# Tuning a minibinder against 8-oxo-dGTP diphosphatase

The target was 8-oxo-dGTP diphosphatase from Gammaproteobacteria, an enzyme that breaks down an oxidized nucleotide before it can enter DNA. Its site paired an exposed strand with a neighboring helical surface.

Target sequence: MQRNTKSAQAGFVVLGVNMQTNIIHVAVGVIIRQQQILLALRSSKQHQGGKWEFPGGKVEASETVQQALARELLEEVAIEVTNSSAFMQLEYAYPEKTVLLDIYLVSSFTGEPHGREGQPLRWVDIAELGSIEFPDANQPIVERIKQYFASLDAQ

Starting 66-residue minibinder: QPPPLPEIRVRYADGLTPEQVRAILRAQFRAQAKRLSSPEQLRRLAEELEEEFREFLRRRAERAAQ

At the start, a loop near the binder's N-terminus ran alongside target residues Q89 to Y94, while the binder's second helix lay across the stretch from D136 to Q147. All structures and binding changes here are a computational model's predictions, not experimental observations.

Each mutant was built on the running best and compared with it, and its changes were kept only if it scored higher. Changes always refer to binder residues.

## Around the rim of the site

The first mutant, A31Y, replaced a helix alanine that rested against the target's D136 and Q139. It scored below the starting design. The tyrosine still met Q139 but lost D136, which suggested that a large ring could not settle where the methyl group had fitted.

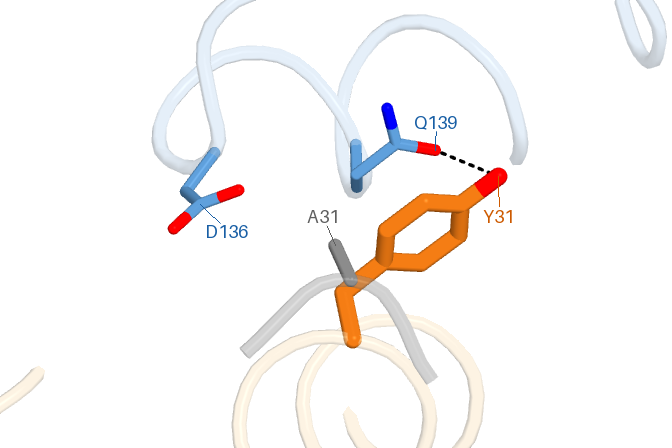
A31Y beside target D136 and Q139, with the old side chain gray, the new one orange and target residues blue, as in all the close-ups. The close-ups each come from a single predicted structure, whose polar contacts are dashed; the text follows the consensus of the predictions, so the two can differ.

L16Y+Q20R altered a loop leucine touching the target's R144 and a helix glutamine that lay against Q147 and hydrogen-bonded to it through the backbone. Computed binding fell sharply. The model could no longer place the binder reliably. Extra bulk, or a positive charge near R144, might have been responsible, but the two changes could not be separated.

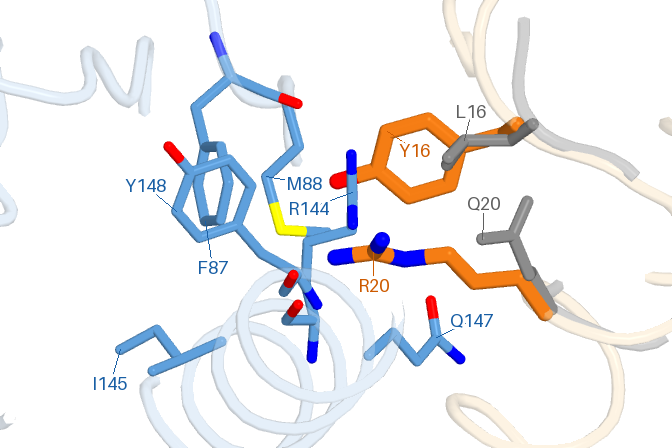
L16Y+Q20R laid onto the earlier pose, near target M88, R144, Q147 and Y148.

R9M changed a loop arginine that touched the target's E91 and formed a backbone hydrogen bond with it. The change was predicted to be severely damaging, and no dependable bound arrangement emerged. Methionine can make the same backbone bond, so the contacts did not explain the size of the drop.

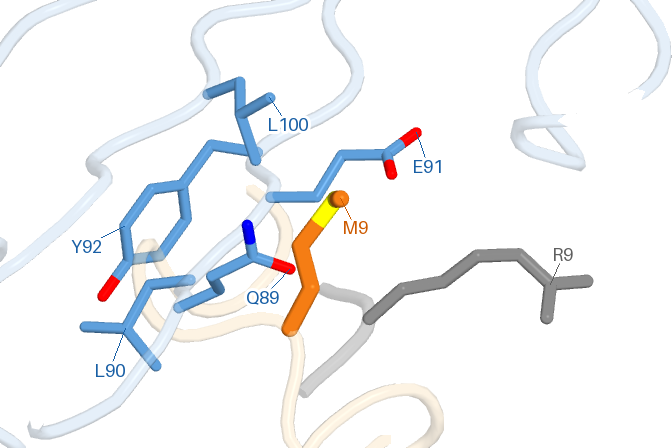
R9M laid onto the earlier pose, beside target Q89, E91 and Y92.

In P6K+I8Q, the original proline leaned on the target's Y94 and the isoleucine on Y92. This mutant scored far below the running best, with its position on the target uncertain. Flexible polar side chains were plausibly poor substitutes for compact hydrocarbon against aromatic rings, though neither change was tested alone.

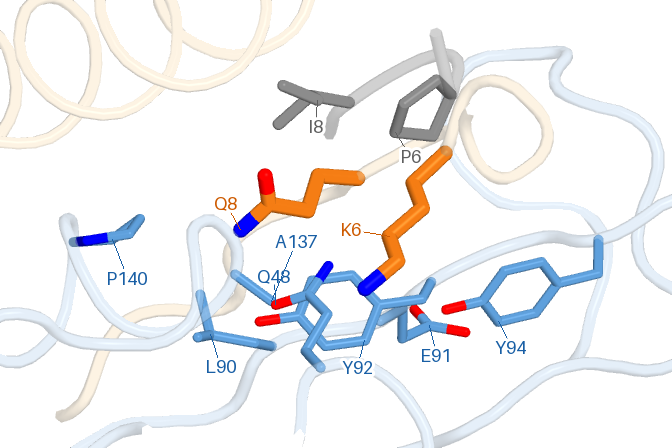
P6K+I8Q near target L90, Y92 and Y94.

Q32P replaced a helix glutamine that only grazed the target's D136. Computed binding went down steeply, and the docking became unreliable. Proline lacks the backbone NH that a helix uses for hydrogen bonding, so distortion of the helix seemed a likelier cause than the loss of so faint a contact.

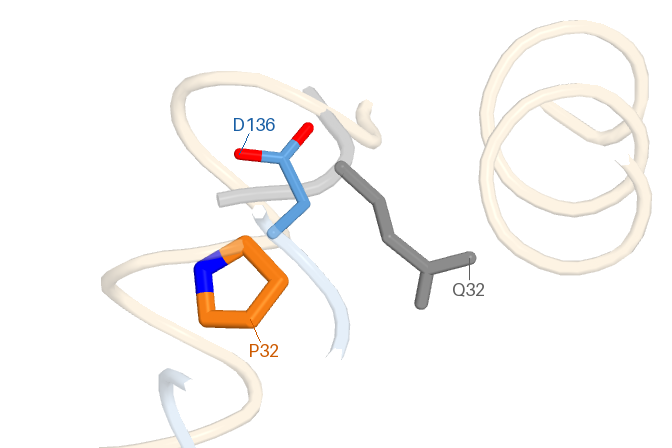
Q32P near target D136.

Q20L+R35Y changed both ends of the helix's contact face: the glutamine against the target's Q147, and an arginine that formed a salt bridge with D136. The pair was predicted to be highly damaging. No trustworthy complex remained to inspect. Both changes made a polar edge more hydrophobic, but the blame could not be assigned to either.

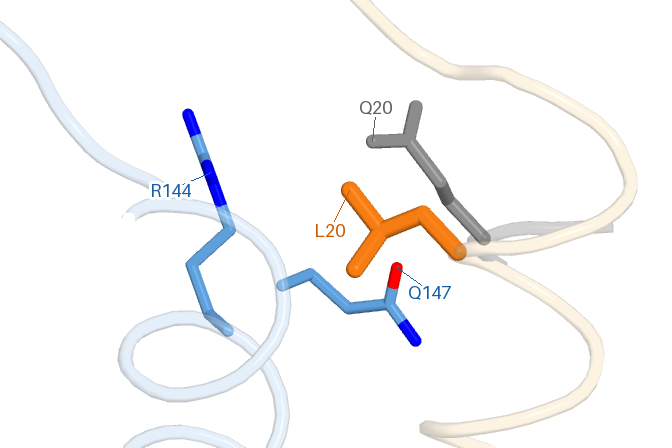
The Q20L change near target R144 and Q147.

L16T returned to the leucine beside the target's R144, this time alone. It scored far below the starting design and left the binding mode unresolved. Leucine can lie along the hydrocarbon part of an arginine, and the shorter, more polar threonine may have lacked the reach. Together with the earlier tyrosine mutant, this hinted that the shape of leucine mattered.

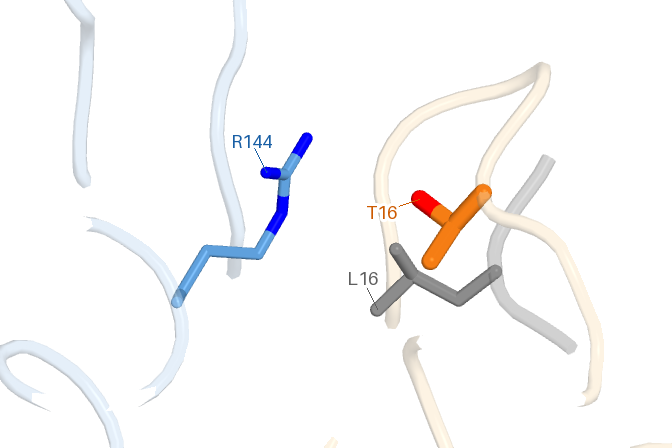
L16T beside target R144.

## Backbone pairing and charged side chains

E7R reversed the charge of a loop residue whose contact was a backbone hydrogen bond to the target's A93. It was predicted to be advantageous and became the running best. The arginine kept that bond, and elsewhere the binder's Y12 came against the target's M88. No new salt bridge appeared, so the benefit may have been indirect, perhaps from better seating of the loop near the acidic E91.

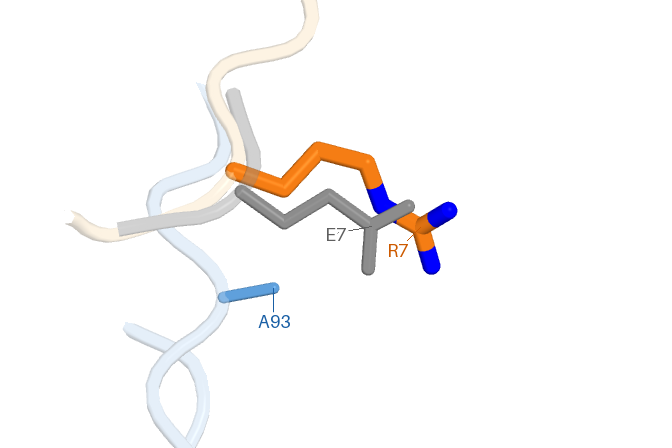
E7R beside target A93.

Next, R35H replaced the arginine that had been salt-bridged to the target's D136. The change was predicted to be tolerated, scoring about level with the running best, and was not kept. Histidine still touched D136 without forming the bridge, suggesting that this ion pair was dispensable in this design.

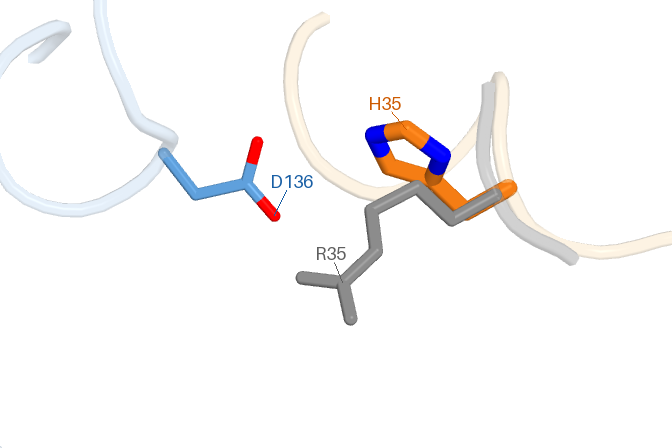
R35H beside target D136.

R9S shortened a residue whose contact in the running best was its backbone bond to the target's E91. Computed binding was essentially unchanged, so the arginine stayed. Serine preserved the bond, as expected for a main-chain interaction. Position 9 apparently did not require a positive charge here, although the earlier methionine, tested before E7R, warned against assuming that anything would fit.

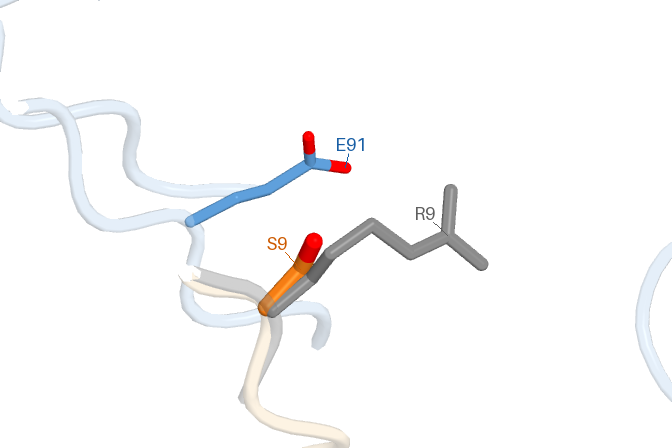
R9S beside target E91, with the old binder laid onto the new pose.

## Where the helix meets the strand

Q28L changed a helix glutamine that had hydrogen-bonded to the target's Y92 at the start but now only brushed P140. Computed binding went up, and this mutant became the running best. Leucine nestled against both Y92 and P140, while the binder's K34 gained a salt bridge to D136. A tyrosine ring and a proline offer a largely nonpolar surface, which probably suited leucine better than an amide.

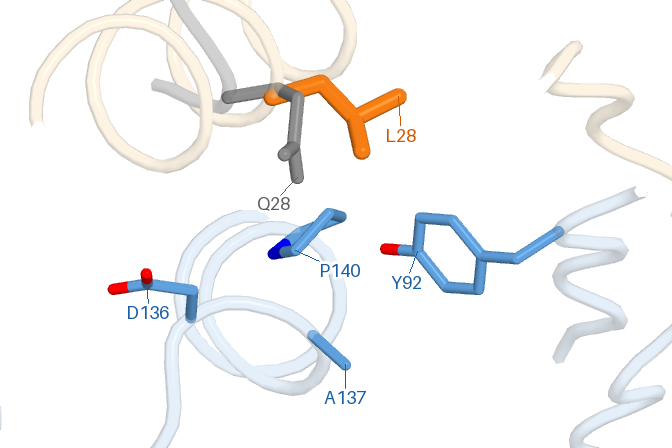
Q28L among target Y92, D136, A137 and P140.

A23R+A31N enlarged two helix alanines, the first touching the target's E143 and the second D136 and Q139. The mutant scored below the running best. R23 did form a salt bridge with E143, but N31 retained only Q139, and the binder's L28 lost Y92. The loss of D136 echoed A31Y and hinted that position 31 needed to stay small, though either change could have shifted the helix.

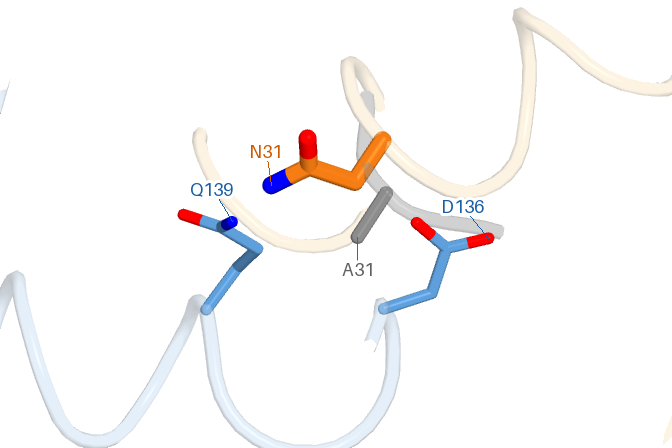
The A31N change beside target D136 and Q139.

R9M+R11K replaced two binder arginines. R9 was backbone-bonded to the target's E91 and now also touched the target's F12, while R11 lay against Q89 and was backbone-bonded to it. The pair was predicted to be damaging. Both backbone bonds survived, K11 kept its contact with Q89, and M9 traded F12 for E91. Such modest differences explained little, although methionine at position 9 had again accompanied a decline.

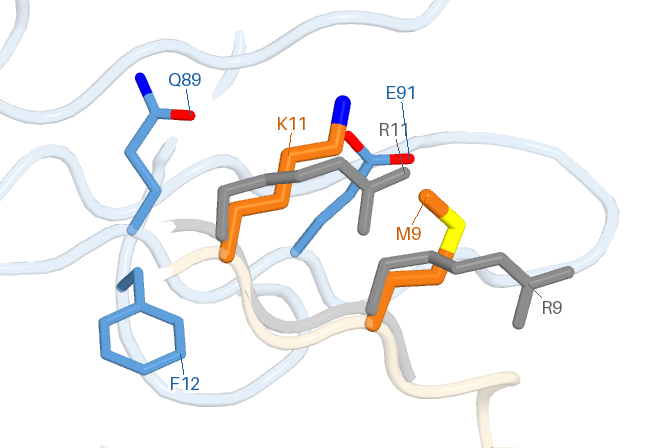
R9M+R11K beside target F12, Q89 and E91.

I24Q changed a helix isoleucine surrounded by the target's M88, P140, R144 and Q147. Computed binding dropped a long way. Glutamine made hydrogen bonds to Q147 and the backbone of R144, but let go of M88 and P140. The binder's Q20 also lost Q147 and L28 lost Y92, although Y12 reached R144 and R35 touched D136. The new polar bonds apparently could not make up for removing a hydrophobic anchor.

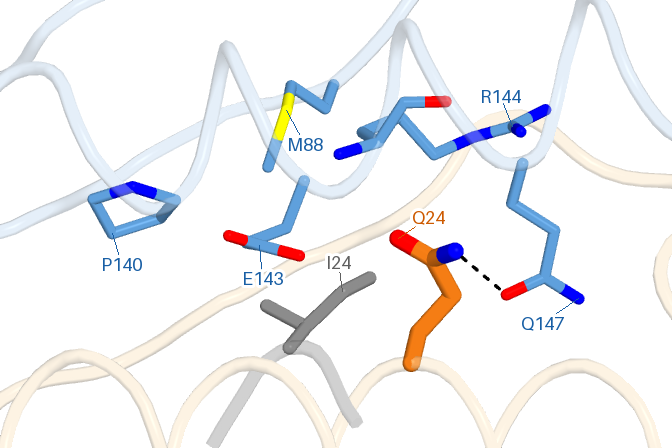
I24Q among target M88, P140, E143, R144 and Q147.

## The aromatic patch around Y92

V10G+L28Y altered a loop valine resting on the target's L90 and the helix leucine against Y92 and P140. It scored above the running best, and both changes were carried forward. Y28 kept the leucine's partners and added D136, whereas G10 made only a glancing contact with Q89.

The pose also shifted. The binder's R7 now paired with the backbone of E91 instead of A93, P4 met Y92 and Y94, P6 left Y94, and I8 left Y92. The loop had in effect slid along the strand by two residues. Glycine's flexibility may have allowed the slide while tyrosine filled more of the junction, but this mutant alone could not divide the credit.

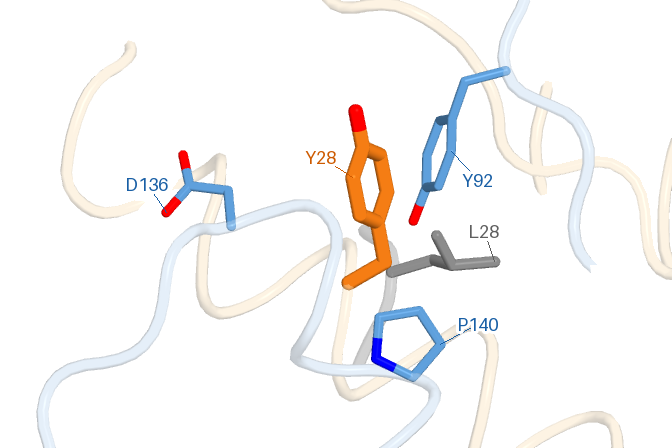
The L28Y change among target Y92, D136 and P140.

Y28L kept G10 while swapping out the tyrosine that touched the target's Y92, D136 and P140. It was predicted to be strongly damaging. Leucine held Y92 and P140 but lost D136. Elsewhere, the binder's P4 lost Y92, R9 lost its side-chain contact with Q89, and A27 lost E143, while P4 gained P95 and K34 bridged to D136.

This comparison isolated the tyrosine as important in the G10 background, probably because its longer ring and polar tip spanned a space that leucine only partly filled. It did not show whether glycine itself helped.

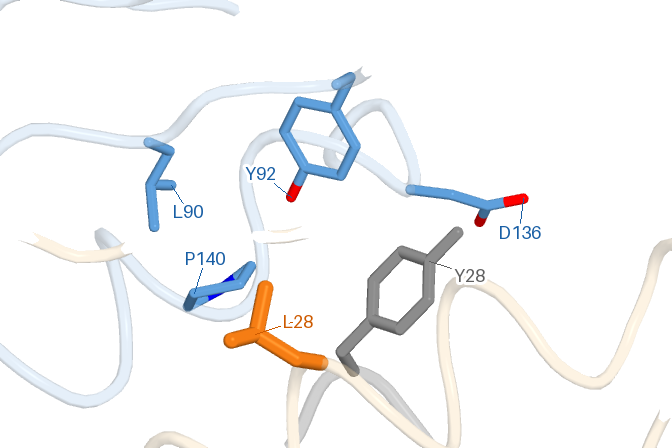
Y28L near target L90, Y92, D136 and P140.

P6Q replaced the loop proline that, in the shifted pose, sat against the target's Y92. The mutant scored far below the running best and had no reliable placement. As with the earlier mutant containing P6K, a rigid ring had given way to a flexible polar chain, which may have cost both aromatic contact and loop shape.

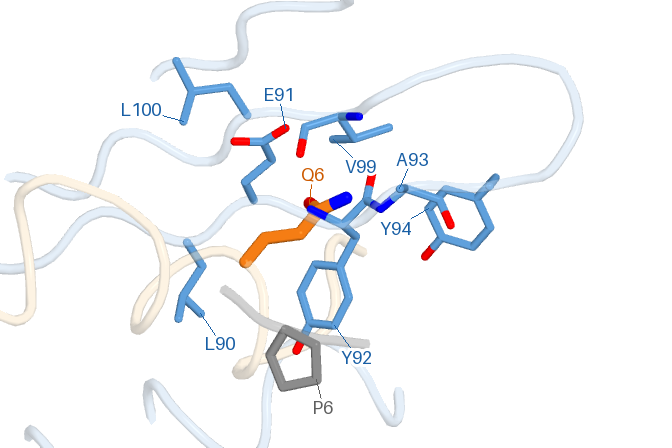
P6Q laid onto the earlier pose, near target E91, Y92 and Y94.

## What this target wants from a binder

The best design overall carried E7R+V10G+Q28Y. It scored far above the start, and its interface was predicted with confidence.

Final sequence: QPPPLPRIRGRYADGLTPEQVRAILRAYFRAQAKRLSSPEQLRRLAEELEEEFREFLRRRAERAAQ

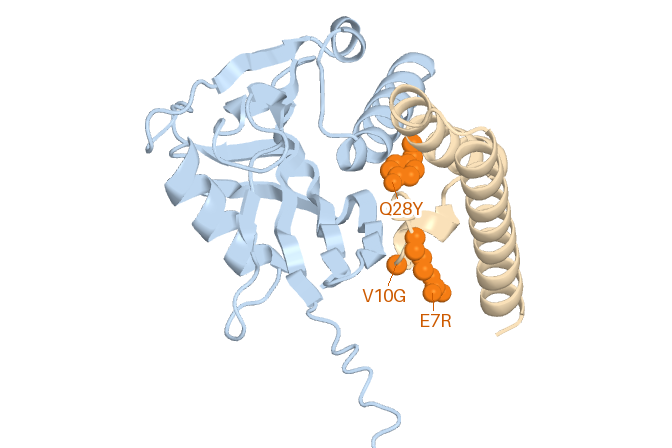
The final complex, with the target pale blue, the binder pale orange and side chains that differ from the start shown as orange spheres.

Along the strand, the predictions favored backbone pairing supported by rings. In the final model, binder R7 and R9 paired with target E91 and Q89, and R9 also formed a salt bridge to E91. Binder P4 and P6 covered Y92, P4 reached Y94, and Y12 lay against F87, M88 and Q89. Arginine was preferred to glutamate at position 7.

Across the helical surface, the predictions favored a branched hydrophobic residue at binder position 24, leucine at 16, and tyrosine at 28, at least alongside G10. Alanine suited position 31, and A23 and A27 sat close to target E143. Polar residues lined the edges, with Q20 at target Q147 and Q32 and R35 at D136. The R35 salt bridge had seemed replaceable in an earlier design, and R35 ended up near the like charge of target K51.

The predictions argued against polar replacements at binder positions 6, 16 and 24, bulk at 31, methionine at 9, and proline within the contact helix. Mutants that gained a hydrogen bond or salt bridge while giving up close nonpolar contact scored lower, so the modelled priority was a snug fit against the target's M88, Y92 and P140.